The target is an archaeal DUF45 domain-containing protein, or possibly one domain of it: MSQSKSGPKDGFQEAEFQRTIVRLIAMERKPEEALDALCSHYRVERPALRIGLPRGEKKALGCYVHRERTIYISSEEYLFDPYVLIHEFYHHLRHVGGKHRGTERHARDFALSFLRNAQGTAASRSDVTC

The starting binder is a nanobody (VHH): QVQLVESGGGSVQAGGSLRLSCAASGNISSIAVMGWFRQAPGKEREGVAALLVEVGYAYYADSVKGRFTVSLDNAKNTVYLQMNSLKPEDTALYYCAASRNELVVGFLRPSRYDYWGQGTQVTVSA

Every complex described here is a computed model, and every outcome is a prediction rather than a measurement. Residues are numbered sequentially along each chain, not by an antibody scheme.

The site is largely helical, with a hydrophobic patch formed by the target's Val22, Pro82, Leu112, Leu115 and Ala118. The binder's CDR2 covers this patch with Val55 and Tyr57, while its Glu54 pairs with the target's Arg108 and Arg116 and its Tyr59 hydrogen-bonds to the target's Asp81. CDR3 lies alongside, against the target's Leu61, Tyr78 and Tyr83. Each trial alters the working design, meaning the best one so far.

Trial 1 makes L52D, A58E and R109I, and the modelled interface deteriorates sharply. No reliable pose emerges, so only the old contacts can guide us. Leu52 grazes the target's Leu112 and Leu115, poor neighbours for a charged aspartate, and an isoleucine side chain cannot replace Arg109's hydrogen bond to the target's Tyr78. Either could matter, as could the new charge at position 58, which had no stable contact.

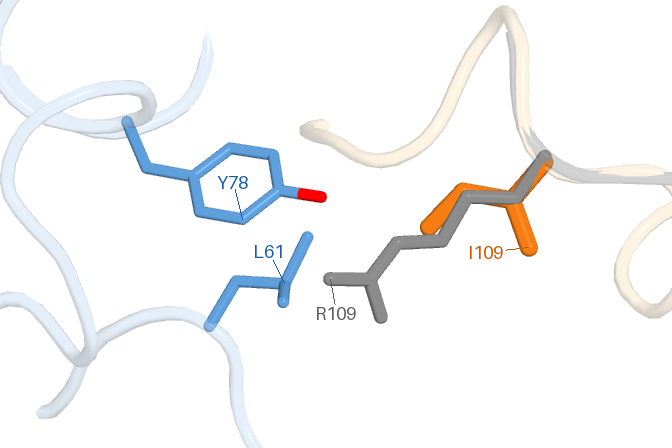
R109I laid onto the earlier pose near the target's Leu61 and Tyr78, with the old side chain gray, the new one orange and target residues blue. The close-ups each come from a single predicted structure, whose polar contacts are dashed; the text counts only contacts that most of the models share.

Trial 2 pairs V33A with R100N, and predicted affinity is essentially unchanged. The pose shifts, but neither position, one in CDR1 and the other in CDR3, holds a contact with the target before or after. The starting sequence remains the working design.

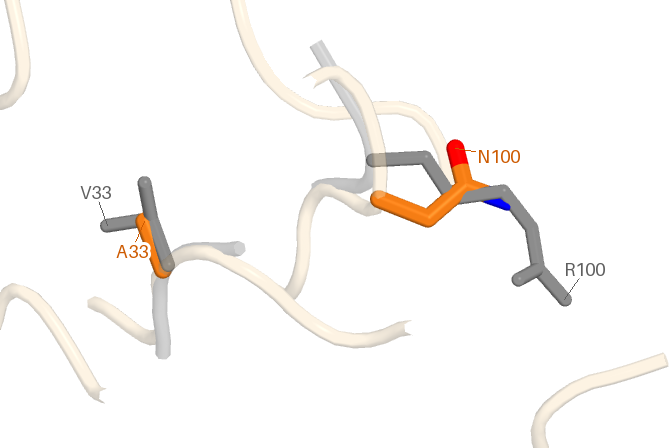
V33A and R100N, with no target residue near enough to draw.

In trial 3, V55L, E102T and L103Y come out far behind in the prediction. Val55 nestles against the target's Leu112, Leu115 and Arg116, where a longer leucine may not fit. Threonine gives up Glu102's salt bridge to the target's Arg105, and tyrosine adds bulk where Leu103 only brushes the surface. The variant has no dependable pose, and these effects cannot be separated.

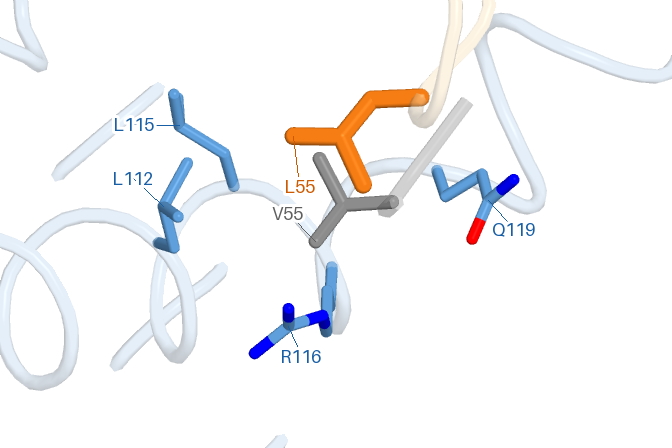
V55L among the target's Leu112, Leu115, Arg116 and Gln119.

Trial 4 introduces L103A, F107P and R109K, and the modelled interaction gets stronger. Where Arg109 hydrogen-bonded to the target's Tyr78, Lys109 forms a salt bridge with the neighbouring Glu77. In the shifted pose, Pro107 lightly touches the target's Asp81, Phe107's packing on the target's Tyr83 is gone, and Ala103 sheds leucine's faint contacts. The charge pair and a loop stiffened by proline may outweigh the lost packing. All three substitutions enter the working design.

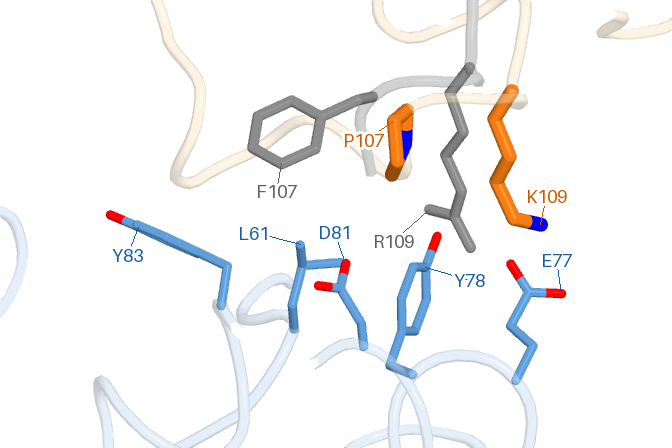
R109K and F107P with the target's Leu61, Glu77, Tyr78, Asp81 and Tyr83.

With Y57F and K109P in trial 5, predicted affinity falls. Phe57 keeps tyrosine's packing on the target's Val22, Pro82 and Leu115 but loses Ala118. Pro109 trades the salt bridge for a glancing contact with the target's Tyr78. The shifted pose gains contacts elsewhere, including the binder's Leu52 against the target's Leu112, but these apparently do not compensate, and neither substitution is kept.

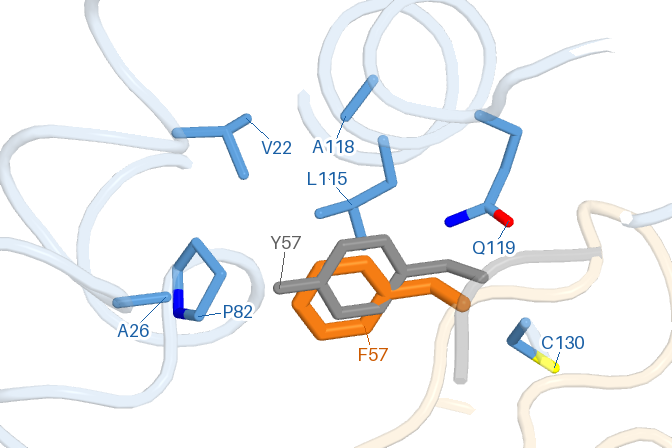
Y57F beside the target's Val22, Pro82, Leu115 and Ala118.

Trial 6 combines L52I, V55Y and V105I, and the modelled interaction gets much weaker. Leu52 and Val105 make only marginal contacts, and their replacements are conservative. Val55, however, sits directly against the target helix bearing Leu112, Leu115 and Arg116. A tyrosine ring could crowd that spot, which would explain why no convincing pose is found.

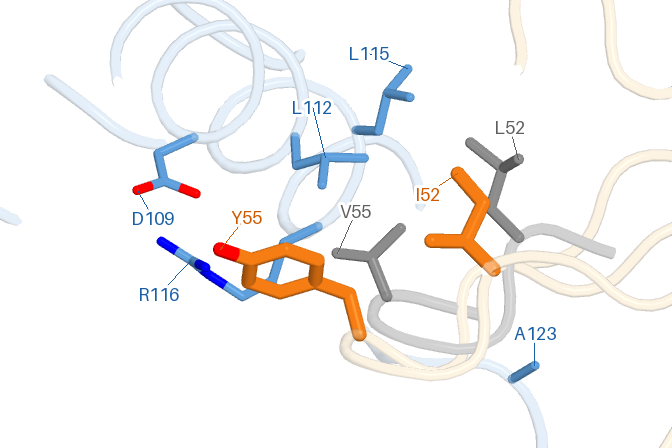
V55Y and L52I near the target's Leu112, Leu115 and Arg116.

Trial 7 makes A58P and S99D, and predicted affinity rises. Ala58 had no lasting contact, whereas Pro58 just reaches the target's Gln119. Position 99 engages the target in neither form, and as the pose shifts, the binder's Tyr57 loses its packing on the target's Val22. The contacts do not explain the gain, although proline might steady CDR2. Both substitutions are carried forward.

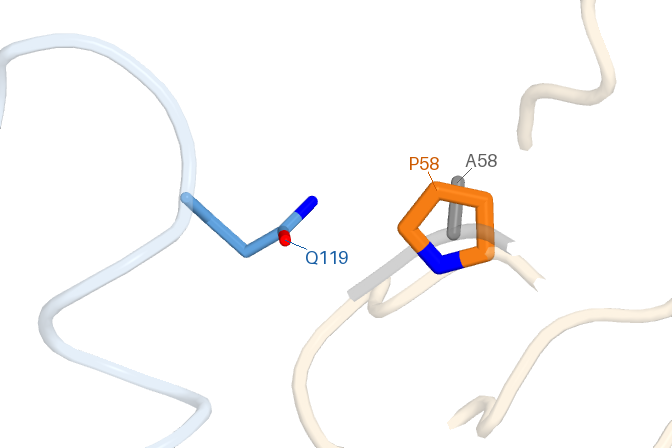
A58P next to the target's Gln119.

In trial 8, Y59M and G106A make the modelled interface deteriorate badly. Tyr59 both rests on the target's Asp81 and hydrogen-bonds to it, and methionine offers neither the ring nor the hydroxyl. Gly106 bonds through its backbone to the target's Tyr78, perhaps in a conformation that alanine adopts less readily. Without a trustworthy pose, both explanations stay open.

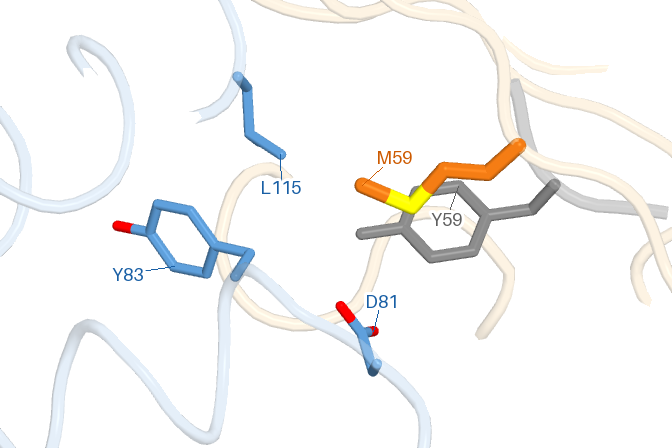
Y59M with the target's Asp81, Tyr83 and Leu115.

Trial 9 brings G56Q, Y57F and G106I, and predicted affinity falls steeply. Both glycines make backbone hydrogen bonds to the target, Gly56 to Gln119 and Gly106 to Tyr78, while Tyr57 leans on the target's Pro82 and Leu115. The variant cannot be placed with confidence. Since Phe57 still allowed a pose in trial 5, distortion at the glycines seems the likelier cause.

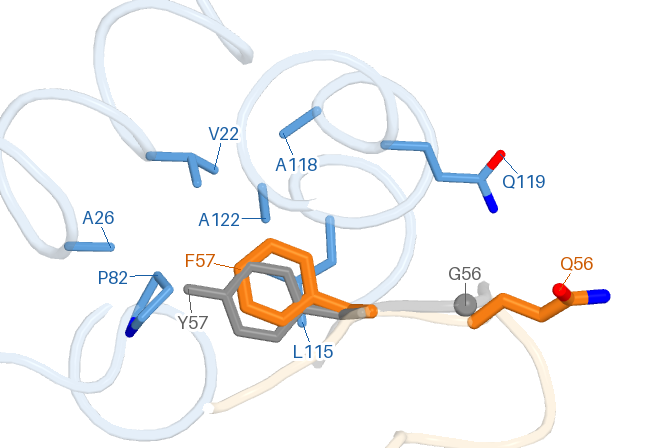
Y57F and G56Q near the target's Pro82, Leu115, Ala118 and Gln119.

Trial 10, with E54R and G106I, comes out far behind in the prediction. Glu54 forms salt bridges with the target's Arg108 and Arg116, so an arginine here would be expected to turn attraction into repulsion. That could account for the lack of a settled pose, but Gly106 is replaced as well and may share the responsibility.

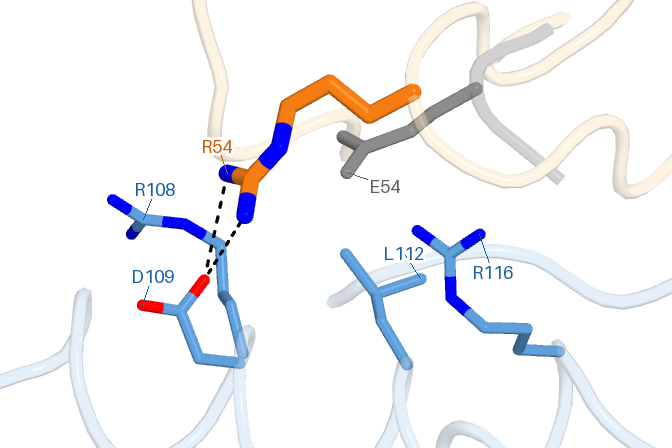
E54R facing the target's Arg108, Asp109, Leu112 and Arg116.

Trial 11 makes A103F and G106P, and the modelled interaction gets weaker. Ala103 only skimmed the target's Leu61, whereas Phe103 lies against the target's Tyr83 and Arg108. Pro106 rests on the target's Leu61 and Tyr78, but glycine's backbone hydrogen bond to Tyr78 disappears. Proline restricts the backbone and has no amide hydrogen, so the extra packing may come at the cost of a better loop geometry. The working design stays as it is.

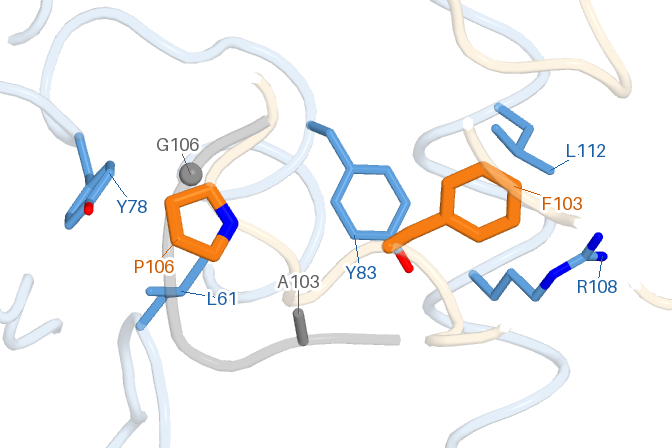
A103F and G106P, with the old binder laid onto the new pose, near the target's Leu61, Tyr78, Tyr83 and Arg108.

With L52V and R100N in trial 12, the modelled interface improves. Val52 keeps a light touch on the target's Leu112 but not Leu115, and position 100 still has no stable contact. The pose shifts, returning the binder's Tyr57 to the target's Val22 and breaking a salt bridge between the binder's Glu102 and the target's Arg108. The smaller valine may let CDR2 settle better. R100N was part of a neutral pair in trial 2, but that does not isolate either effect here. Both join the working design.

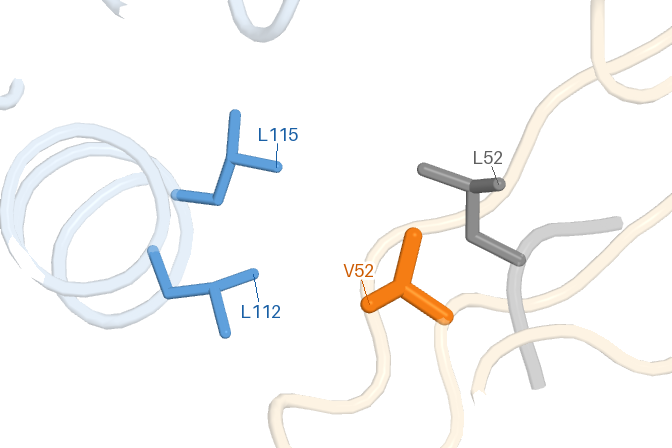
L52V beside the target's Leu112 and Leu115.

Trial 13 pairs E54K with K109L, and predicted affinity drops a long way. Lysine puts a positive charge where Glu54 paired with the target's Arg108 and Arg116, and leucine removes the charge that paired with the target's Glu77. No reliable pose remains, plausibly because both loops lose their salt bridges at once.

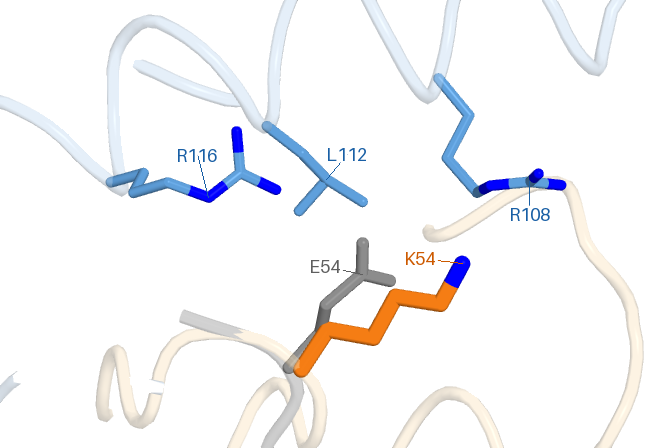
E54K with the target's Arg108, Leu112 and Arg116.

In trial 14, V55F, A103L and P107L leave the modelled interaction far weaker. Val55 fits against the target's Leu112 and Arg116, and once again a larger replacement coincides with an uncertain pose. Ala103 and Pro107 contact the target only faintly, so crowding at position 55 is a reasonable inference, though removing the proline could also loosen CDR3.

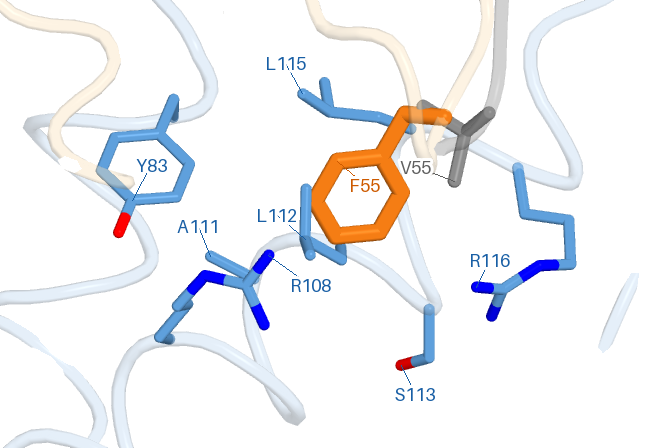
V55F laid onto the earlier pose, among the target's Arg108, Leu112, Leu115 and Arg116.

Trial 15 makes Y57T and A103G, and the modelled interface deteriorates severely. Tyr57 spans the target's Val22, Pro82, Leu115 and Ala118, a surface that threonine is probably too small to cover. Glycine removes a slight contact with the target's Leu61 and may make CDR3 more mobile. The variant finds no well-defined pose.

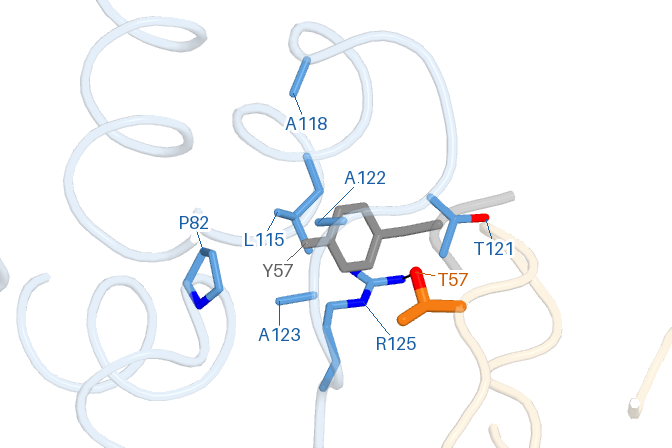
Y57T near the target's Pro82, Leu115 and Ala118.

The best design overall is the one from trial 12, carrying L52V, A58P, S99D, R100N, L103A, F107P and R109K. It comes out far ahead of the start in the prediction, although its modelled interface is only moderately certain.

Its sequence is: QVQLVESGGGSVQAGGSLRLSCAASGNISSIAVMGWFRQAPGKEREGVAALVVEVGYPYYADSVKGRFTVSLDNAKNTVYLQMNSLKPEDTALYYCAADNNEAVVGPLKPSRYDYWGQGTQVTVSA

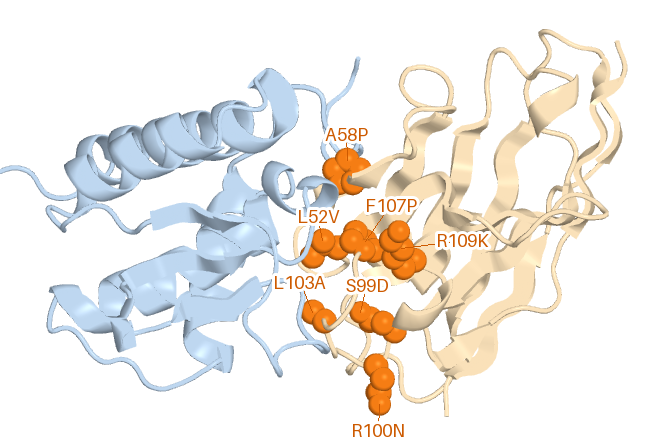
The final complex, with the target pale blue, the binder pale orange and the side chains that differ from the start as orange spheres.

Against this target, the predictions favor a binder anchored by CDR2. That means an acidic residue at 54 for the target's Arg108 and Arg116, a compact valine at 55 against the target's Leu112, an aromatic ring at 57 over the hydrophobic patch, and a tyrosine at 59 for the target's Asp81. In CDR3, they favor glycine at 106 for its backbone bond to the target's Tyr78 and lysine at 109 for the target's Glu77, with Val104 resting on the target's Lys59.

The predictions disfavor variants with a positive charge at 54, extra bulk at 55, replaced tyrosines at 57 or 59, replaced glycines at 56 or 106, or an uncharged residue at 109. Because the substitutions came in groups, each of these preferences is an inference. The predicted gains come from leaving the central CDR2 residues intact and adjusting the positions around them and along CDR3.